The target is the protein component of ribonuclease P from Betaproteobacteria, part of the enzyme that trims the 5′ leader from precursor tRNAs. The site in question combines short helices, part of a beta sheet and several loops, with many arginines and lysines around some exposed hydrophobic side chains.

The target sequence: MAVAGVDLGFRSEHRLRKTDEFSSVFAFRKTLRGKHFNLLHRPNSAATARIGLVIAKKFVRSAVNRNLIRRIVRESFRLSRSKLPQSDIVVRVSVRMDTPDRHVLRAEIDELFARLT

The starting binder, a 64-residue miniprotein: DEDKEYEEAYKEGLEEFDKRQGGKYSEETKELFAEVIINRLEENNLPPSVENVMEVLKEFMRDQ

Folding the sequences together gives this model.
Amino acid sequence: MAVAGVDLGFRSEHRLRKTDEFSSVFAFRKTLRGKHFNLLHRPNSAATARIGLVIAKKFVRSAVNRNLIRRIVRESFRLSRSKLPQSDIVVRVSVRMDTPDRHVLRAEIDELFARLT
Amino acid sequence: DEDKEYEEAYKEGLEEFDKRQGGKYSEETKELFAEVIINRLEENNLPPSVENVMEVLKEFMRDQ
Repeated sequence: MAVAGVDLGFRSEHRLRKTDEFSSVFAFRKTLRGKHFNLLHRPNSAATARIGLVIAKKFVRSAVNRNLIRRIVRESFRLSRSKLPQSDIVVRVSVRMDTPDRHVLRAEIDELFARLT
Repeated sequence: DEDKEYEEAYKEGLEEFDKRQGGKYSEETKELFAEVIINRLEENNLPPSVENVMEVLKEFMRDQ
């Protein structure tokens, strides 16, 4: 049950949630660059890789498309997680996308996660 | 049109939060925090309203 009457999303050991978790990754400045995504990462002391997503409205105007991209990235992360290092990972969209191509984006994020392994 | 009203809400909340931290966060980092807040609303299927932004902001800024 959510505190303060707002469900703040999924309670999962694999998700970044708090300001310090995100700011630690941003400040570490390790980045893998793709055509559409930048993957920021930092080793953590947790038992597993953890993920946060950042999709700016200025890059992906449609909420439907932002949700599509989130599903693509989460599915790739879920399938890759056991091979990933114990790192906090932020996936950030880095270019404007008016019509996201599911297959192109999936191939890209799969490759980015593979580069971490 | 919900785009501008909730943007002002999280901007004000993030500035107050950063002020309480002694100006710890860069403008770039605060912009990224704003993006996280909006993404959190969409992940939870919550409409972008001032009330919802403020609730997410409170939770996001709570110490671990």

None of these binders has been made or assayed, so every structure and binding effect here is a prediction. Each design adds substitutions to the incumbent, meaning the best design so far. At first that is the starting binder, which the model cannot place reliably on the target.

The first design changes Arg40 to Glu in the binder's second helix, where no contacts can yet be assigned. The substitution is computed to be roughly neutral, and the incumbent stays. Reversing this charge is not enough to give a defined complex.

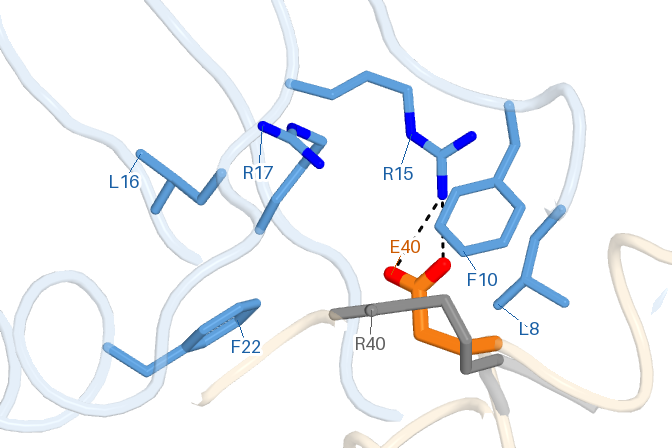
Arg40 to Glu near the target's Arg15, Leu16 and Arg17, with the old side chain in gray, the new one in orange and target residues in blue. Here and below, any dashes link polar atoms that lie close in one sampled model; the text goes by what most predictions agree on, which may be fewer bonds.

Next is Phe60 to Met in the third helix, again with no known contacts to begin from. By the model, this design is more likely to bind, and it becomes the incumbent. A defined complex appears, in which Met60 rests against the target's Thr19 and their backbones form a hydrogen bond. A flexible side chain may let the chains approach more closely than a rigid ring does.

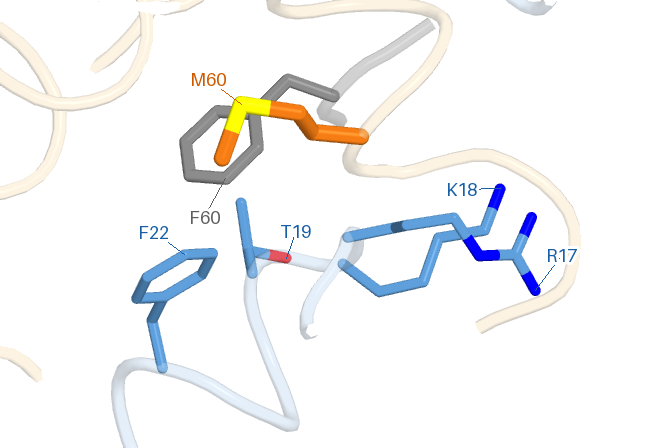
Phe60 to Met beside the target's Lys18, Thr19 and Phe22.

Glu43 to Asp alters a binder residue that forms salt bridges with the target's Arg15, Arg70 and Arg74. The change is computed to be unfavorable and is dropped. The binder no longer has a reliable placement. Asp keeps the charge but is one methylene shorter, so reach probably matters in this arginine cluster.

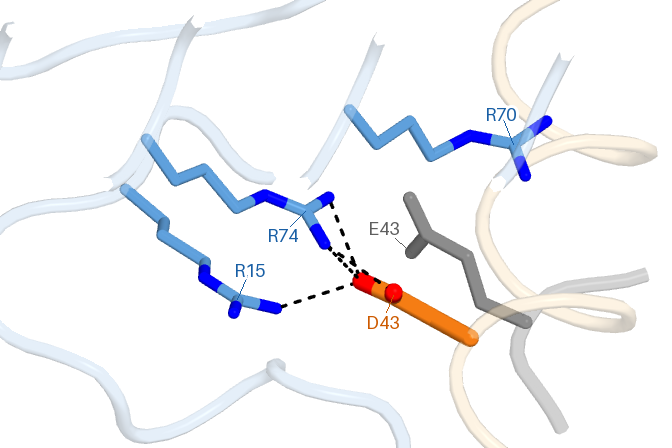
Glu43 to Asp with the target's Arg15, Arg70 and Arg74.

The binder's Phe33 lies against the target's Thr19 and Ser23. Changing Phe33 to Leu is computed to be favorable, giving a new incumbent. Leu33 touches the target's Thr19 and Phe26, and the binder's Val36 now reaches Phe26 too. A smaller hydrophobic side chain seems to let the helix settle onto this patch.

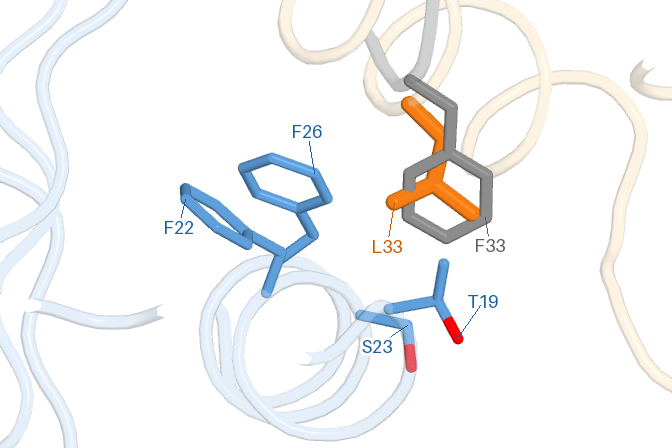
Phe33 to Leu among the target's Thr19, Phe22, Ser23 and Phe26.

Leu32 to Glu replaces a binder side chain in contact with the target's Phe26 and Arg92. The result is more likely to bind, by the model, and is carried forward. Glu32 still leans on Phe26, while the binder's Met60 picks up the target's Phe22. An acid may suit the neighborhood of Arg92, although no salt bridge forms between them at this stage.

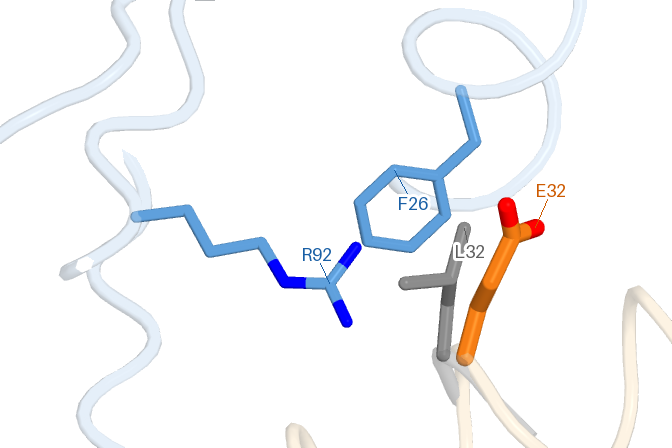
Leu32 to Glu with the target's Phe26 and Arg92.

The next design pairs Glu35 to Asp with Arg40 to Leu. Glu35 touches the target's Val54 and pairs with its Arg92, while Arg40 only grazes the target's Leu16, Arg17 and Phe22. Together they are computed to be strongly unfavorable, and neither is kept. Asp35 stays on Val54 but cedes Arg92 to the binder's Glu32, and Leu40 finds no lasting partner. Either substitution could be responsible.

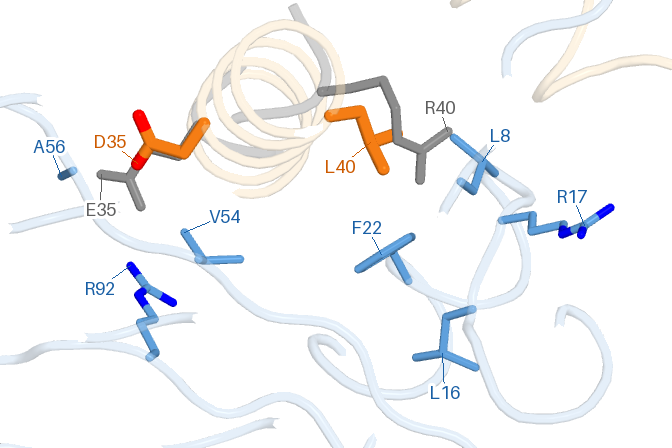
Glu35 to Asp and Arg40 to Leu, with the target's Val54, Arg92, Leu16 and Phe22.

Tyr10 to Ser falls in the binder's first helix, at a position with no persistent target contact. The model finds this design less likely to bind, so the incumbent stands. Ser10 makes no contact either, but the binder's Asn39 and Glu42 lose packing against the target. The effect is presumably indirect, perhaps because the tyrosine supports the binder's own fold.

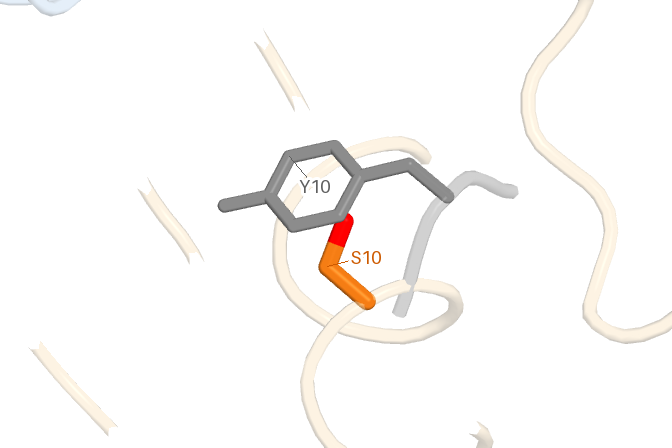
Tyr10 to Ser, with no target residue near enough to draw.

Glu32 to Trp comes with Glu42 to Phe. Glu32 sits on the target's Phe26, and Glu42 forms salt bridges with the target's Arg66 and Arg70. This design is much less likely to bind, by the model, and is discarded. No dependable complex remains. Swapping acids for bulky rings probably suits this basic surface poorly, though the two effects cannot be separated.

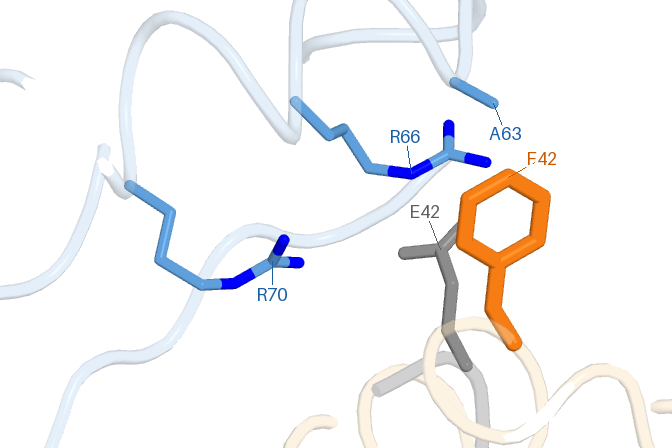
Glu42 to Phe with the target's Ala63, Arg66 and Arg70.

Another design combines Tyr25 to Gln, Thr29 to Ser, Glu32 to Lys and Arg40 to Gln. Tyr25 hydrogen bonds to the target's Thr19 and Asp20, Glu32 contacts its Phe26, and Thr29 and Arg40 just brush the surface. The set is computed to be very unfavorable and is rejected. The binder's position becomes uncertain. Losing the tyrosine and putting a lysine near the target's Arg92 are both plausible causes.

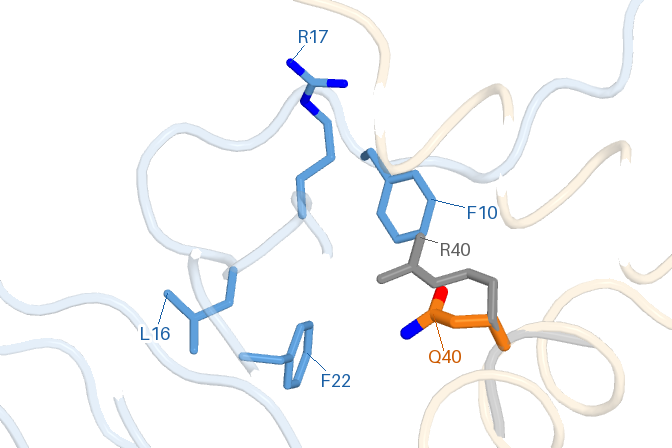
Arg40 to Gln near the target's Phe10, Leu16, Arg17 and Phe22.

Asn39 to Asp changes a binder residue that lies along the target's Val54 and Ile55, hydrogen bonding to the Ile55 backbone and to Arg70. By the model, binding becomes far less likely, and the incumbent is unchanged. Asp39 gains a salt bridge with Arg70 but loses the backbone bond and the packing. In this setting, the added charge apparently does not make up for leaving the strand.

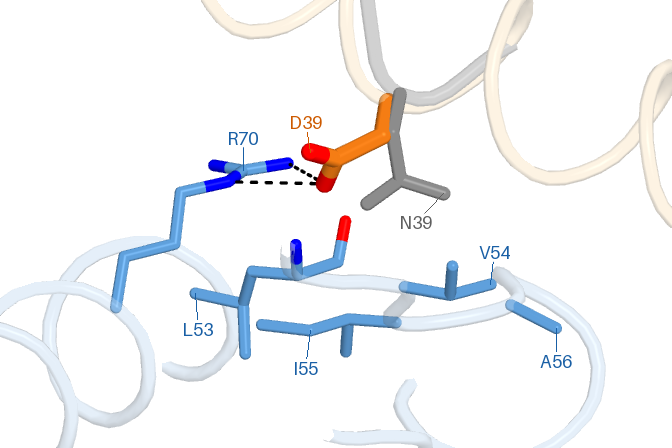
Asn39 to Asp with the target's Val54, Ile55 and Arg70.

Leu33 to Val is tried alongside Glu35 to Lys. In the incumbent, Leu33 touches the target's Thr19, and Glu35 contacts its Val54 and Arg92. The pair is computed to be favorable, and both are adopted. Val33 nestles against the target's Thr19, Ser23 and Phe26. Lys35 only skims Val54, and the binder's Glu32 takes over the salt bridge to Arg92. The closer fit of valine is a plausible explanation, but this design does not isolate it.

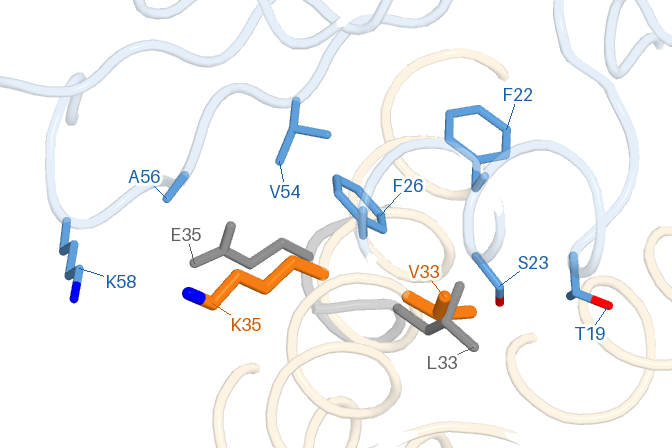
Leu33 to Val and Glu35 to Lys, with the target's Thr19, Ser23, Phe26 and Val54.

Val33 to Arg then changes the residue seated on the target's Thr19, Ser23 and Phe26. It is computed to be highly unfavorable, so valine stays. The model can no longer settle on a complex. A long, charged side chain probably has neither room nor a partner in this tight spot.

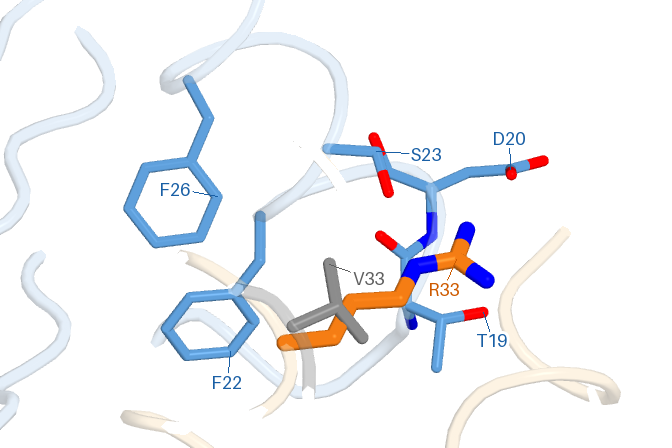
Val33 to Arg, overlaid on the incumbent's pose, with the target's Thr19, Ser23 and Phe26.

The following design makes Glu7 to Asp, Asn39 to Asp, Arg40 to Glu and Arg62 to Lys. The binder's Glu7 has no regular target contact, and Asn39 holds the target's Ile55 backbone and Arg70. Arg40 touches the target's Leu8 and bonds to its Leu16 backbone, while Arg62 makes a backbone hydrogen bond with the target's Lys18, close to that residue's positive charge. The combination is more likely to bind, by the model, and becomes the incumbent.

This time Asp39 keeps the Ile55 backbone bond while pairing with Arg70, and Glu40 forms a salt bridge with the target's Arg11. Lys62 retains the backbone bond without the close like charge, and the binder's Asp7 stays clear of the target. Better charge matching is a likely reason, though no single substitution can take the credit. Asp39 alone was costly and Glu40 alone was neutral in earlier backgrounds, so context evidently matters.

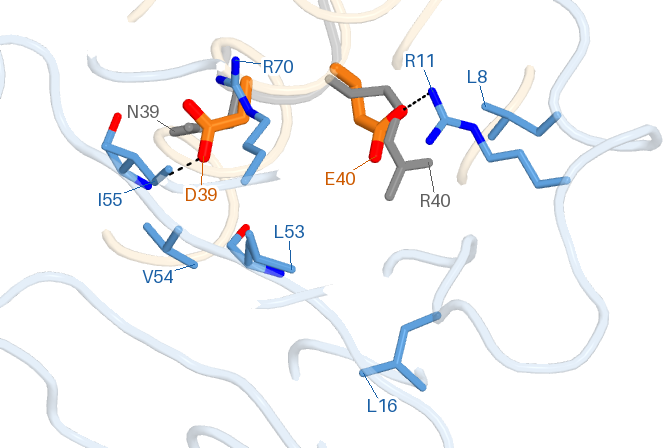
Asn39 to Asp and Arg40 to Glu, with the target's Arg11, Ile55 and Arg70.

Lys30 to Asp reverses a charge in the binder's second helix, where the lysine has no consistent target contact. The model makes this design much less likely to bind, and it is set aside. The defined complex is lost, which the contacts do not explain. Asp is a poor helix former and may disturb the binder itself.

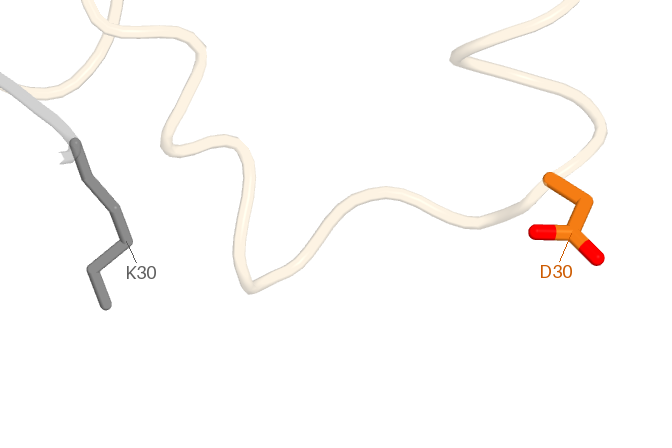
Lys30 to Asp, overlaid on the incumbent's pose, with no target residue close enough to show.

Val36 to Ile adds a methylene to a binder side chain resting on the target's Phe22 and Phe26. This is computed to be unfavorable and is not kept. Ile36 holds Phe22 but trades Phe26 for the target's Val54, and the binder's Val33 loses Ser23 and Phe26. The extra bulk seems to nudge the helix off the aromatic patch.

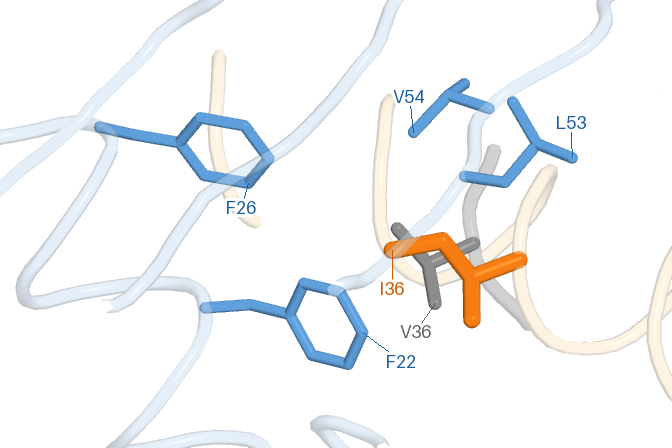
Val36 to Ile with the target's Phe22, Phe26 and Val54.

Glu42 to Arg is combined with Gln64 to Asn. Glu42 pairs with the target's Arg66 and Arg70, and Gln64, at the binder's C-terminus, hydrogen bonds to the target's Thr19 and Asp20. Binding is far less likely, by the model, and the incumbent remains. No trustworthy placement emerges. Repulsion between arginines is the obvious suspect, but shortening residue 64 may also contribute.

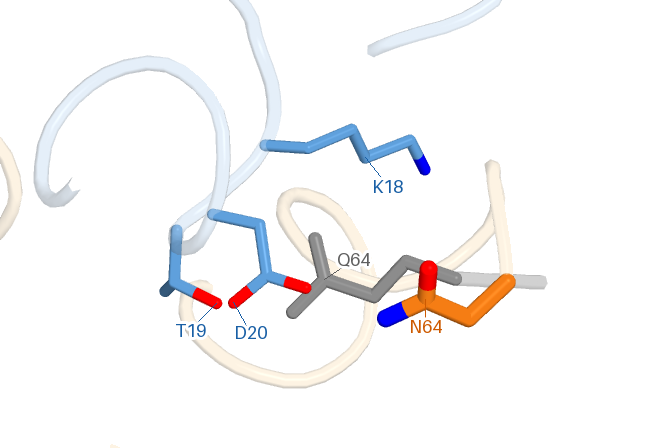
Gln64 to Asn, overlaid on the incumbent's pose, with the target's Lys18, Thr19 and Asp20.

Val36 to Ile returns, now with Glu59 to Asp. Val36 contacts the target's Phe22 and Phe26, while Glu59 lies on the target's Val6 and Leu8 and makes a backbone hydrogen bond with its Lys18. The pair is computed to be unfavorable and is dropped. Asp59 keeps Leu8 and the backbone bond, exchanging Val6 for the target's Met1. Ile36 shifts as it did before, so it could account for the result by itself.

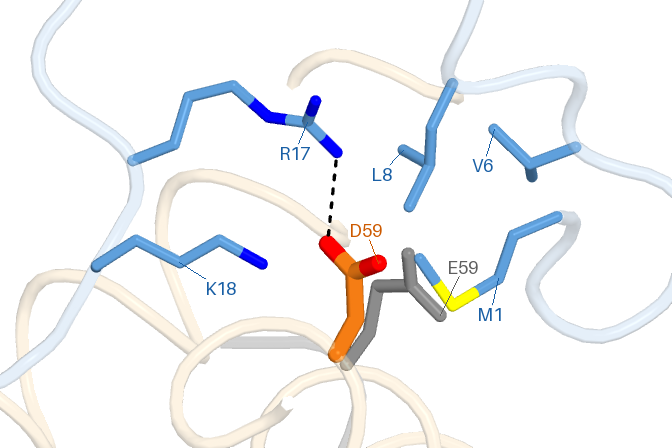
Glu59 to Asp with the target's Met1, Val6, Leu8 and Lys18.

Val33 to Leu restores an earlier side chain where valine meets the target's Thr19, Ser23 and Phe26. The substitution is computed to be strongly unfavorable, and valine is retained. Leu33 gains the target's Phe22 but loses Ser23. The binder's Thr29 also leaves Phe26, and its Glu43 loses the salt bridge to Arg70. Here valine's advantage is isolated, and the order Val over Leu over Phe suggests that this position has little room.

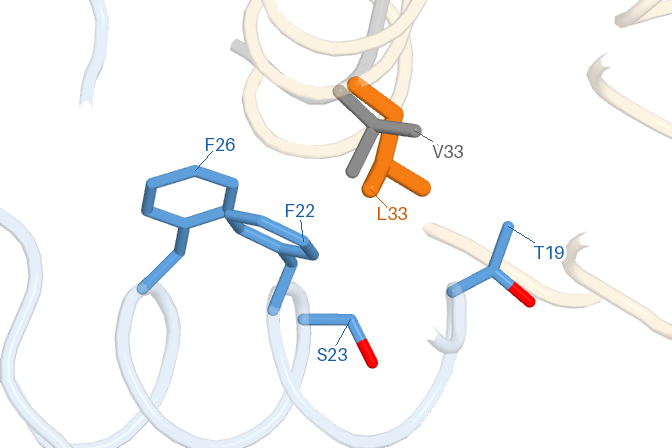
Val33 to Leu among the target's Thr19, Phe22, Ser23 and Phe26.

The best design overall is the one that brought in Asp7, Asp39, Glu40 and Lys62, on top of Glu32, Val33, Lys35 and Met60. It has a confidently modelled interface and is predicted to be far more likely to bind than the starting binder.

Its sequence: DEDKEYDEAYKEGLEEFDKRQGGKYSEETKEEVAKVIIDELEENNLPPSVENVMEVLKEMMKDQ

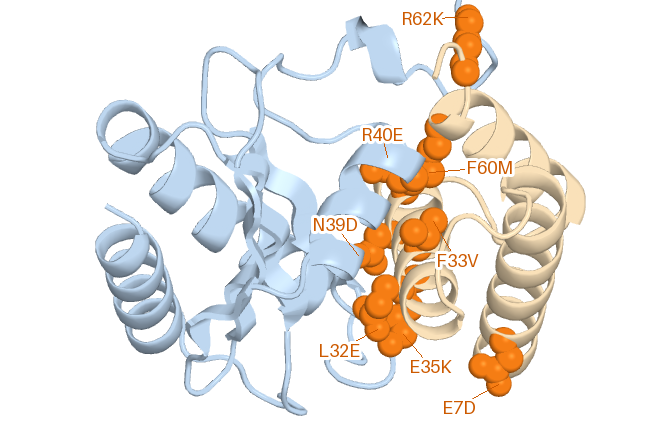
The final complex, with the target in pale blue, the binder in pale orange and side chains that differ from the start as orange spheres.

For this target, the predictions favor a helix with compact hydrophobic side chains at the center and acids at either end. Valines at binder positions 33 and 36 fit the patch formed by the target's Thr19, Phe22, Ser23 and Phe26. Glu43 reaches the target's Arg11, Arg15, Arg70 and Arg74, Glu42 meets Arg66 and Arg70, and Glu32 pairs with Arg92. Glu40 adds a bridge to Arg11, and position 39 does best when it keeps its hydrogen bond to the target's Ile55 backbone, whether as Asn or Asp. Near the binder's C-terminus, a flexible Met60 is preferred to Phe, in a stretch that hydrogen bonds to the backbone of the target's Lys18 to Asp20.

The predictions argue against larger side chains at binder positions 33 and 36, positive charge at 33, and a shorter acid at 43. Designs with aromatic or basic residues at 32 or 42 also fare badly, though always with other substitutions present. The model also favors leaving the binder's Tyr10 and Lys30 in place, even though neither has a lasting contact with the target.